Designing a minibinder against the flagellar export chaperone FliS

Target, FliS from Oscillospiraceae: MADNNNLIMQYQEQSILTMSRGELLVKLYDELLKSLRYASILFGQEQMEGAKKYTAKAKDIVNYLFAILDDRYSISASLKQIYSRILGQIIKANVSGDPAVLNEVISAVQELRTAWATAEKATRMQNGAGGKQQAAL

Starting binder, 89 residues: DIESLADELLAEISEMEDARKDPKVRKEIAKNKPYIRKWLKEDKKELEKELKKEKSFTGKVSLISLIILVIVLLILLEFIEKEVKEDEQ

Modelled complex:
């Protein structure tokens, strides 16, 4: 069987950041959620210029998530489809000013964040002595 | 139904993390690894099949989240096998 475990560990070890690859991903999802929520609030207050600041940040984060996808993983093609749809909904929200357009996107990002946080916890909390794990058990 | 499956997968992940702390339970899981891996791979295949049929955005997101959780279980199973091999040295 392809070693999804080995590929994930190698990907994390190839990171240029001292923070684990999974921690960075979860943090990016958290920043995305924050940006979408601020934009939604500002659209609801009809503050379109303020909202556009946060949708621009959200678009940048989604584009980065697009760029770091590893095509070797089985879910990467489907994640590209999801990210593409999120970008489309952000654009739709900018045109309409309708915060409700963002609600489905916020829910989707929250759900994916939960899954990625679970994955980060599992890879960080691997058992073992010393240098085989990056987080304590 | 989908919410129920997500809760079950999260509970199984938590149970596997707890089981890793007990060398005796780790060994029992590793003994059954071929059967557990087969079941998880079958679940993953079925979820991928449903994902191809799913047309709604929210449905696709939920199915992808479930697939990620099944992948986490497959990863934990590999860690458990490695830990059992280390215990035997």
């Amino acid at each position: 069987m392809a070693d999804n475990n080995n590929l994930i560990m190698q990907y994390q070890e190839q990171s240029i950041l001292t923070m684990s690859r999974g921690e960075l991903l979860v943090k990016l999802y958290d920043e995305l959620l924050k940006s979408l929520r601020y934009a939604s609030i500002l659209f609801g207050q009809e503050q379109m210029e303020g909202a556009k600041k946060y949708t621009a940040k959200a678009k940048d984060i989604v584009n980065y998530l697009f760029a770091i996808l590893d095509d070797r993983y089985s879910i990467s093609a489907s994640l590209k489809q999801i990210y593409s749809r999120i970008l489309g909904q952000i654009i739709k929200a900018n045109v309409s000013g309708d915060p409700a357009v963002l609600n489905e996107v916020i829910s989707a990002v929250q759900e994916l964040r939960t899954a990625w946080a679970t994955a980060e916890k599992a890879t960080r909390m691997q058992n073992g002595a010393g240098g085989k794990q990056q987080a304590a058990l | 139904d989908i919410e129920s499956l997500a809760d079950e997968l999260l509970a199984e992940i938590s149970e596997m993390e707890d089981a890793r702390k007990d060398p005796k339970v780790r060994k029992e899981i590793a003994k059954n690894k071929p059967y557990i891996r087969k079941w998880l791979k079958e679940d993953k295949k079925e979820l991928e099949k449903e994902l191809k049929k799913e047309k709604s955005f929210t449905g696709k997101v939920s199915l992808i989240s479930l697939i990620i959780l099944v992948i986490v279980l497959l990863i934990l199973l590999e860690f458990i096998e490695k830990e059992v091999k280390e215990d035997e040295q």

The site was a largely helical surface of FliS. It ran from a hydrophobic patch (Ile75, Leu79, Ile82, Leu112), bordered by Arg85, Glu104 and Glu111, into an alanine-rich stretch (Ala115, Ala119, Ala122). The starting binder laid its third helix along this surface, from Phe57 to Phe79, supported by Ile13 in helix 1 and Leu51 in helix 2. All structures and binding outcomes here were predicted by computer, not measured.

1. Phe79Met changed a residue late in binder helix 3, whose ring had rested on target Thr123 and Gln126. Against FliS, the variant was predicted to perform better than the starting design, and it became the running best. The methionine kept the contact with target Gln126, and its flexible chain may have suited this polar edge better than a rigid ring.

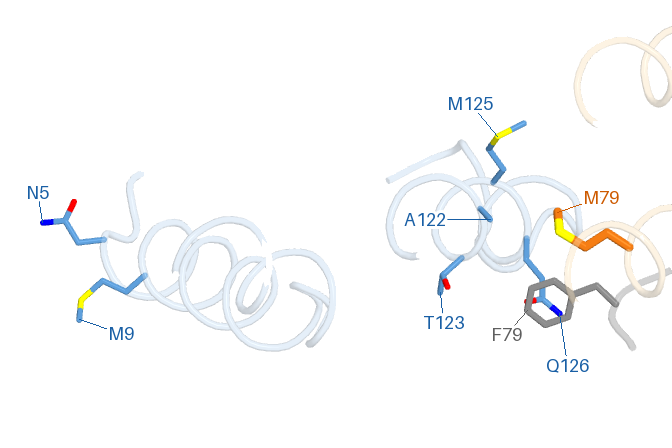
Phe79Met, with the old side chain in gray, the new one in orange and target residues, including Thr123 and Gln126, in blue. Dashes in these pictures mark polar contacts in a single prediction; the discussion ignores those that don't recur across predictions.

2. Ile64Glu and Ile68Tyr altered the middle of helix 3. Binder Ile64 had touched target Ile75, Ser78, Leu79 and Leu112, while binder Ile68 met target Ile75, Ala115 and Trp116. The running best was predicted to remain by far the better binder. The variant could not be placed reliably on FliS. A buried charge or an oversized ring could each have been responsible.

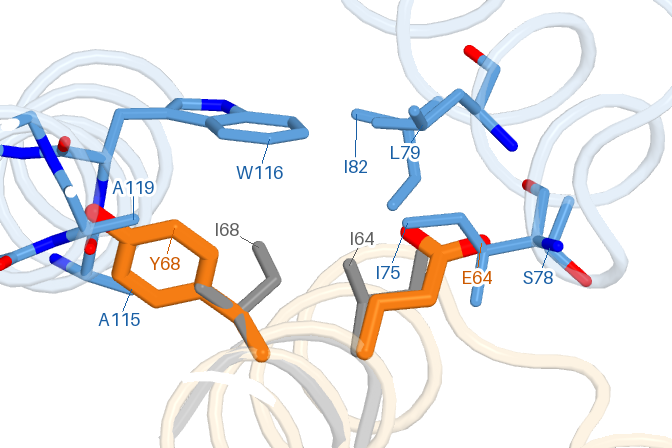
Ile64Glu and Ile68Tyr, overlaid on the earlier pose, near target Ile75, Leu79 and Trp116.

3. Ile64Gln and Ile67Trp replaced two helix 3 residues that both lay against target Ile75. Predicted affinity turned out much lower, with no dependable binding pose. Even a neutral polar group may have been unwelcome at position 64, although the bulky tryptophan could also have been at fault.

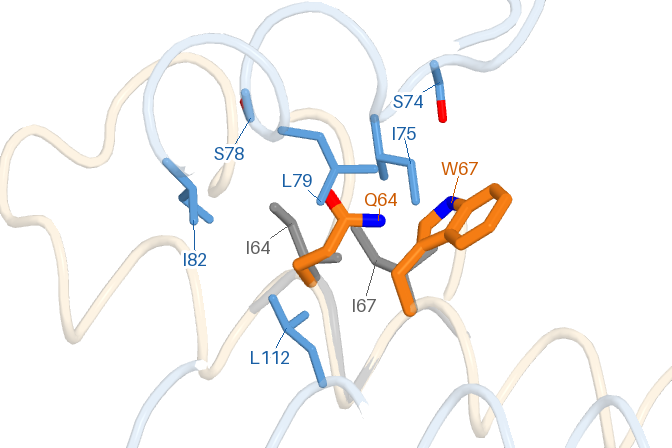
Ile64Gln and Ile67Trp, overlaid on the earlier pose, near target Ile75, Ser78 and Leu79.

4. Phe57Lys and Lys60His fell near the start of helix 3. Binder Phe57 had contacted target Ile82, Arg85, Glu104 and Ala108, and binder Lys60 had hydrogen-bonded to target Gln81 while touching Ile82. In the prediction, this variant performed far worse than the running best. Its position on the target was uncertain, plausibly because it gave up aromatic packing, a hydrogen bond or both.

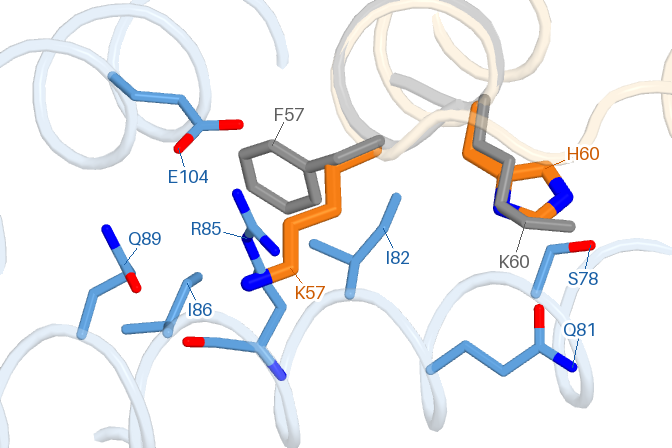
Phe57Lys and Lys60His, overlaid on the earlier pose, near target Gln81, Ile82 and Arg85.

5. Val61Ile added a carbon to a helix 3 side chain seated among target Ile82, Ala108, Glu111 and Leu112. The running best was expected to bind much better than this variant. Isoleucine met the same target residues, while binder Ile64 lost touch with target Ile75. The contacts did not readily explain so large a drop, though the pocket may have had no room to spare.

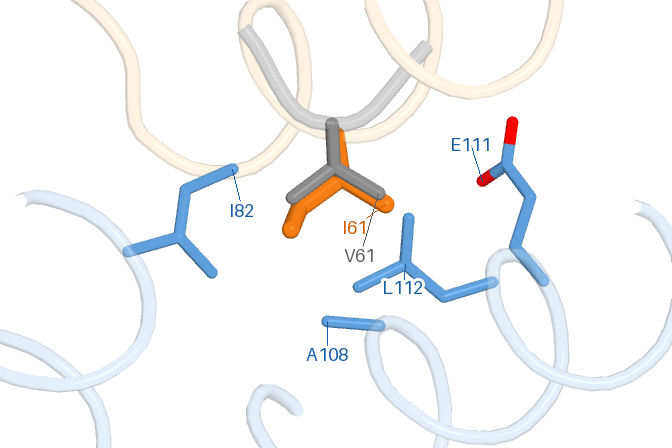
Val61Ile among target Ile82, Ala108, Glu111 and Leu112.

6. Val61Lys put a long, charged side chain in place of the same valine. Computed affinity came out far lower, and no convincing complex emerged. Although target Glu111 offered an opposite charge nearby, fitting lysine between target Ile82 and Leu112 probably cost too much in space and lost hydration.

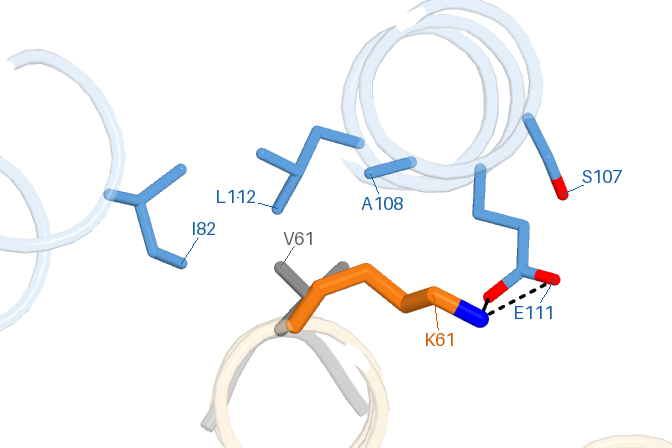
Val61Lys beside target Ile82, Glu111 and Leu112.

7. Val61Tyr and Ile68Tyr introduced rings where the binder had faced target Ala108 and Ala115, respectively, along with their neighbours. The variant was predicted to perform far worse than the running best. It had no trustworthy pose. Alanines let helices approach closely, so either tyrosine might have wedged the partners apart.

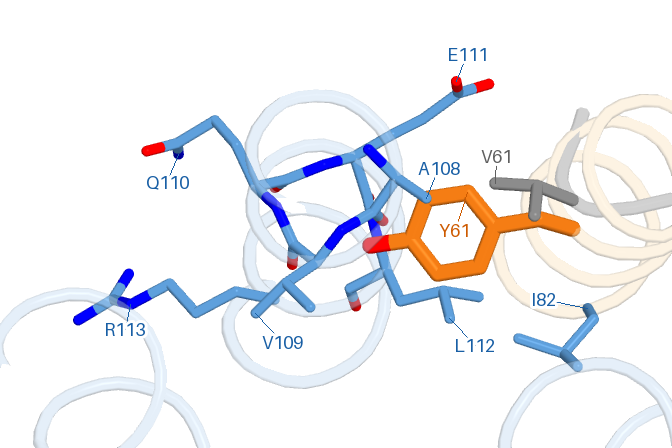
Val61Tyr, overlaid on the earlier pose, near target Ile82, Ala108 and Leu112.

8. Ser65Asp and Ile75His changed two lightly engaged helix 3 residues. Binder Ser65 had grazed target Glu111, Leu112 and Ala115, and the binder's own Ile75 had just reached target Thr123. The running best stayed well ahead as a predicted binder. The variant's placement was unresolved. Repulsion between aspartate and target Glu111 was one possible cause, but the histidine's effect could not be separated from it.

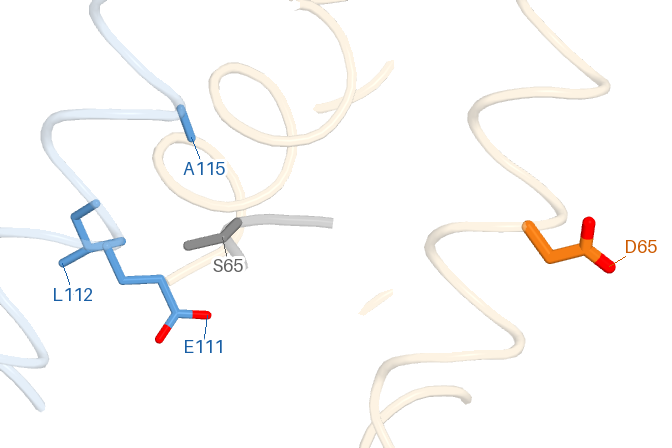
Ser65Asp, overlaid on the earlier pose, near target Glu111, Leu112 and Ala115.

9. Phe57Tyr added a hydroxyl to the binder ring lying among target Ile82, Arg85, Glu104 and Ala108. Modelled affinity turned out much lower. No reliable pose was found, perhaps because the hydroxyl would have been buried without a good hydrogen-bond partner.

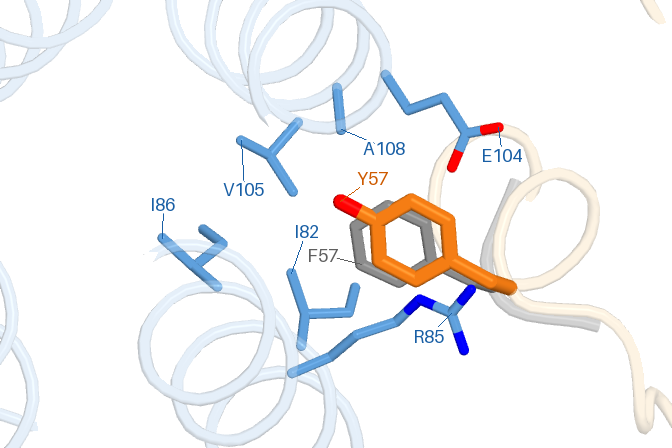
Phe57Tyr among target Ile82, Arg85, Ile86 and Glu104.

10. Glu17Met replaced a helix 1 residue that had only brushed target Lys121 and Met125. The variant was predicted to outperform the running best, and the mutation was carried forward. Methionine settled against target Lys121 and Ala122, although binder Ile64 lost its contact with target Ile75. Lysine has a long hydrocarbon stem, and covering it and the adjacent alanine may have been worth more than a loose attraction between charges.

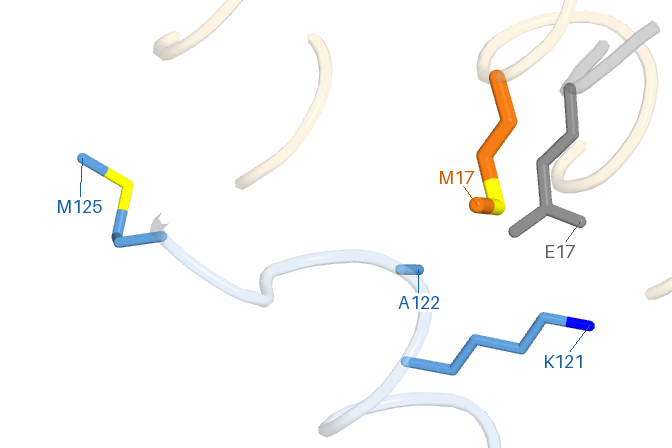
Glu17Met beside target Lys121, Ala122 and Met125.

11. Ile68Thr put a smaller, more polar residue where helix 3 had met target Ile75, Ala115 and Trp116. By prediction, the running best remained much the stronger binder. Threonine still touched target Ala115 and Trp116 but no longer reached target Ile75, which binder Ile64 contacted again. Position 68 apparently needed isoleucine's nonpolar reach across the site.

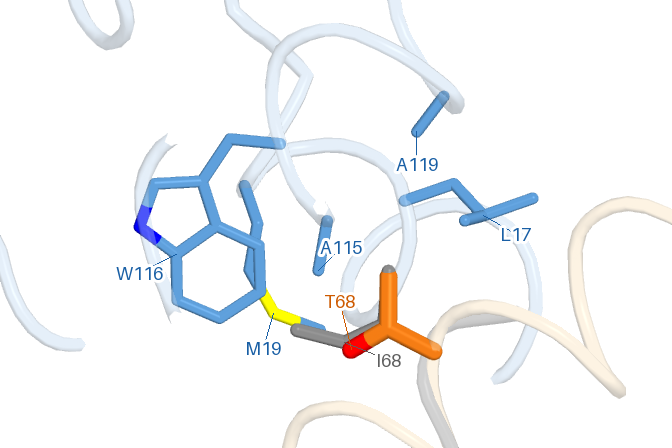
Ile68Thr near target Ala115, Trp116 and Ala119, with the old binder overlaid on the new pose.

12. Ile13Asp placed an acid at a helix 1 position that had leaned on target Thr118. Predicted affinity fell sharply. Aspartate made no lasting target contact, and binder Met17 shifted from target Lys121 to Met125. Binder Ile75 and Leu76 also lost target Thr123 and Ala122, respectively. These wider changes suggested that the charge had disturbed how helices 1 and 3 sat together.

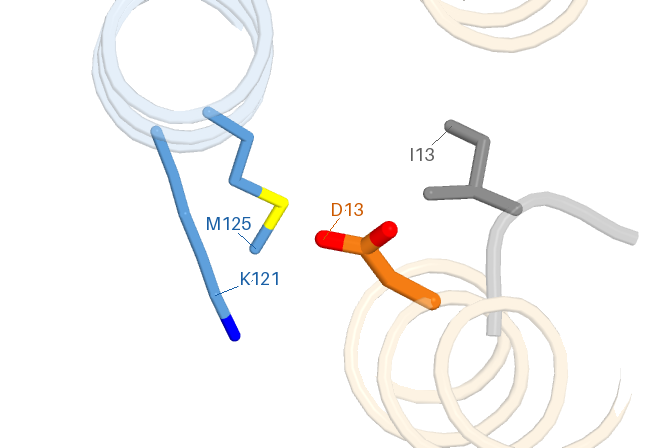
Ile13Asp with target Lys121 and Met125, the old binder overlaid on the new pose.

13. Ser65Tyr enlarged the small helix 3 residue that skimmed target Glu111, Leu112 and Ala115. The variant's computed performance was far worse than that of the running best, and its pose was uncertain. The serine's light contact probably did not mean there was room for a ring.

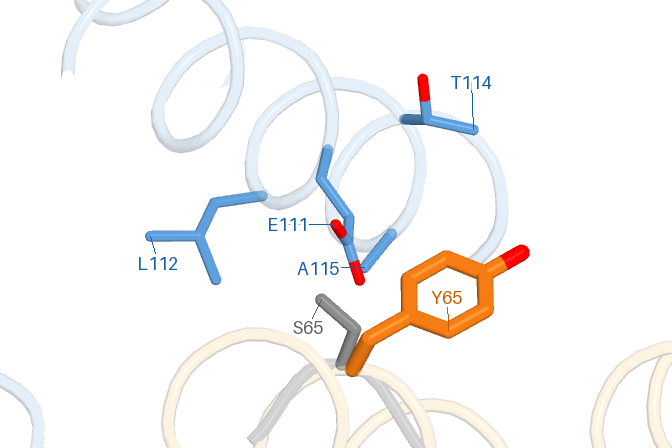
Ser65Tyr beside target Glu111, Leu112, Thr114 and Ala115.

14. Lys24Glu changed a helix 2 residue with no regular target partner, and Val72Ala shortened a helix 3 residue resting on target Ala119. With both in place, the running best was outperformed in predicted binding, so both were kept. Binder Glu24 stayed off the target, and binder Ala72 still met target Ala119. Alanine may have allowed a closer fit, but an indirect effect of the charge reversal could not be excluded.

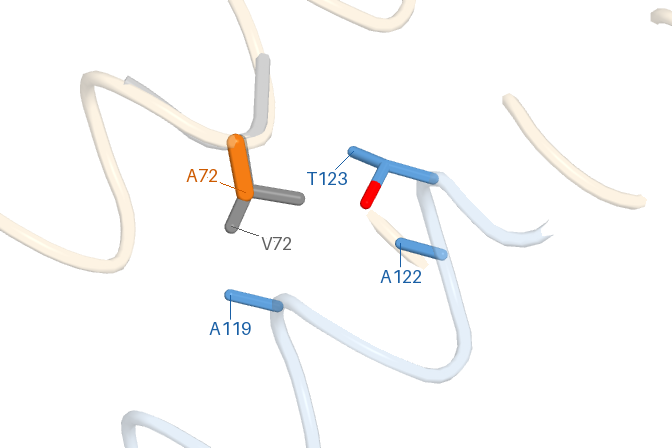
Val72Ala opposite target Ala119, Ala122 and Thr123.

15. Glu48Tyr altered a helix 2 residue hydrogen-bonded to target Ser74, and Ala72Leu enlarged the residue facing target Ala119. Computed affinity turned out far lower. Tyrosine kept the hydrogen bond, and leucine spread over target Thr118, Ala119 and Ala122. Binder Ile64 gained target Ile82, but binder Leu51 and Ile75 lost target Ser78 and Thr123, respectively. Leucine may have propped the helices apart despite its wider contact, though the tyrosine could have shared the blame.

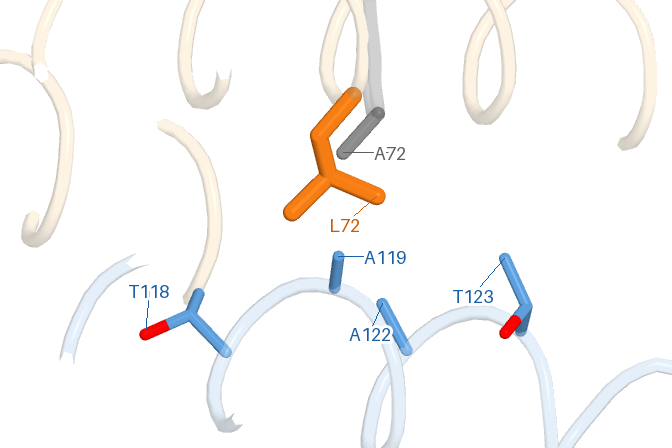
Ala72Leu opposite target Thr118, Ala119 and Ala122.

16. Asp87Glu lengthened an acidic residue at the end of helix 3 that had no persistent target contact. The variant was predicted to perform about on par with the running best and was not adopted. Glutamate also stayed clear of FliS, which likely explained the lack of effect.

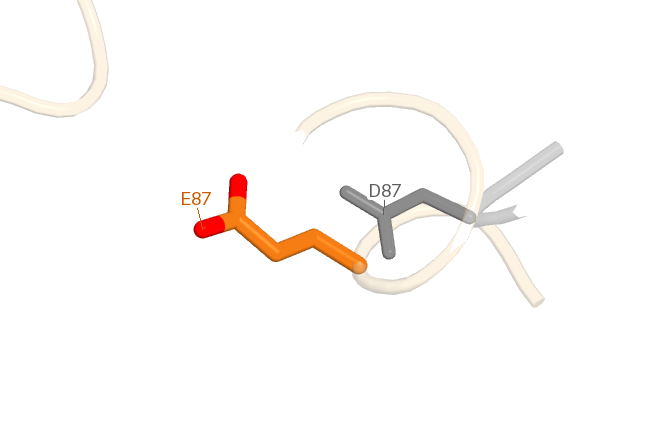
Asp87Glu, with no target residue close enough to be drawn.

17. Phe57Trp enlarged the ring that touched target Ile82, Arg85, Glu104 and Ala108, and Leu73Ala trimmed a helix 3 residue with no stable target contact. The running best was surpassed as a predicted binder, and both mutations were carried forward. Tryptophan gave up target Ile82, kept the other partners and reached target Ile86 and Val105. Binder Ile64 picked up target Ile82, while binder Leu10 and Ile13 lost target Thr118 and binder Leu51 lost target Ser78. The larger ring plausibly filled the hydrophobic pocket more fully, although its contribution was not isolated from that of Leu73Ala.

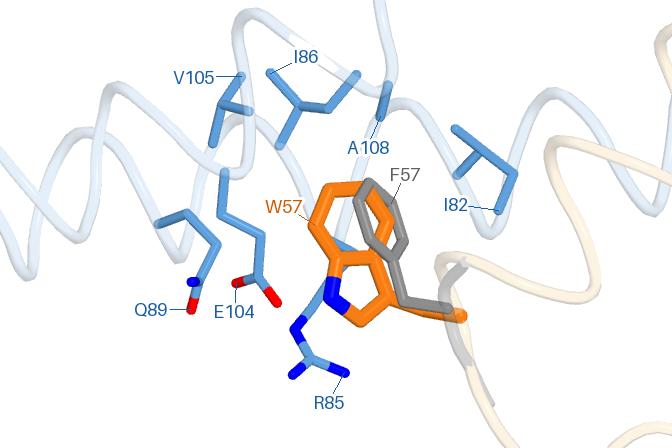
Phe57Trp among target Arg85, Ile86, Glu104, Val105 and Ala108.

18. Ala72Val restored valine opposite target Ala119, and Glu86Ile replaced a late helix 3 residue in marginal contact with target Lys132. Predicted affinity came out lower. Valine still touched target Ala119, whereas isoleucine found no steady partner. Binder Ile13 regained target Thr118, but binder Ile75 and Met79 both lost target Thr123. Extra bulk at position 72 may have lifted this end of the helix, or the loss of a weak charge attraction may have mattered.

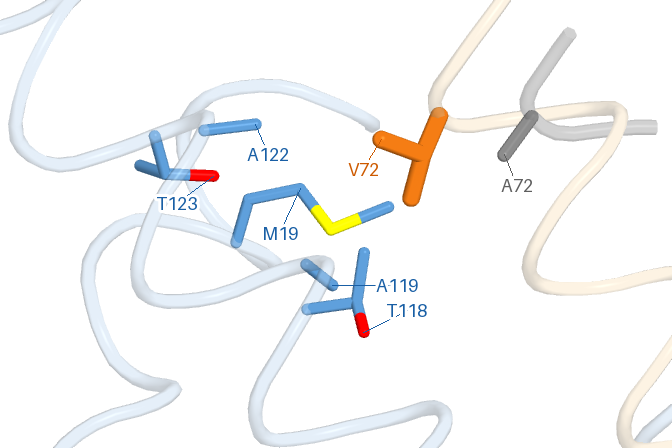
Ala72Val near target Thr118, Ala119, Ala122 and Thr123.

The best design overall was variant 17, which carried Glu17Met, Lys24Glu, Phe57Trp, Val72Ala, Leu73Ala and Phe79Met. It was predicted to bind far better than the starting design, and its interface was modelled with confidence.

Final binder: DIESLADELLAEISEMMDARKDPEVRKEIAKNKPYIRKWLKEDKKELEKELKKEKSWTGKVSLISLIILVIAALILLEMIEKEVKEDEQ

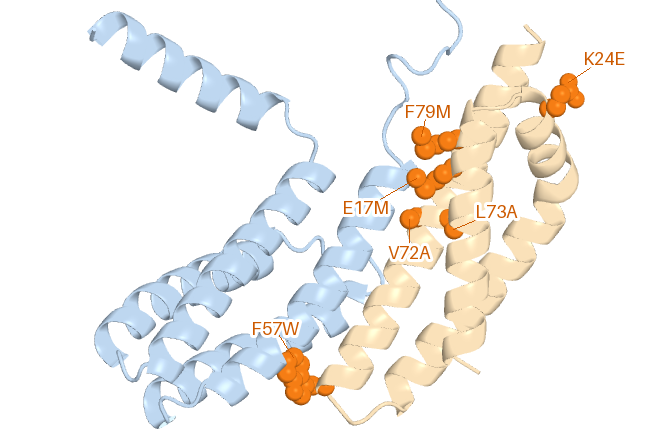
The final complex, with FliS in pale blue, the binder in pale orange and the side chains that differ from the start as orange spheres.

For this target, the predictions favored a closely fitted, mostly nonpolar helix, with binder positions 57, 61, 64 and 68 carrying the core of the interface. Position 57 suited an aromatic ring without a hydroxyl, and in the best design, alongside Leu73Ala, this was a tryptophan reaching target Ile86 and Val105. Position 61 favored valine over even isoleucine. Isoleucines at 64 and 68 covered the target's hydrophobic patch, although position 64 was only ever changed together with another. Small residues were favored at 65 and, on the evidence of paired mutations, at 72.

Around that core, the predictions favored methionines at binder positions 17 and 79, against the target stretch from Lys121 to Met125. Binder Arg20, Glu48 and Ser62 supplied hydrogen bonds to the target's Arg124 backbone, Ser74 and Glu111, respectively. The changes to avoid were polar or charged replacements for the binder's hydrophobic residues at 13, 57, 61, 64 and 68, and added bulk at 61, 65 and probably 72.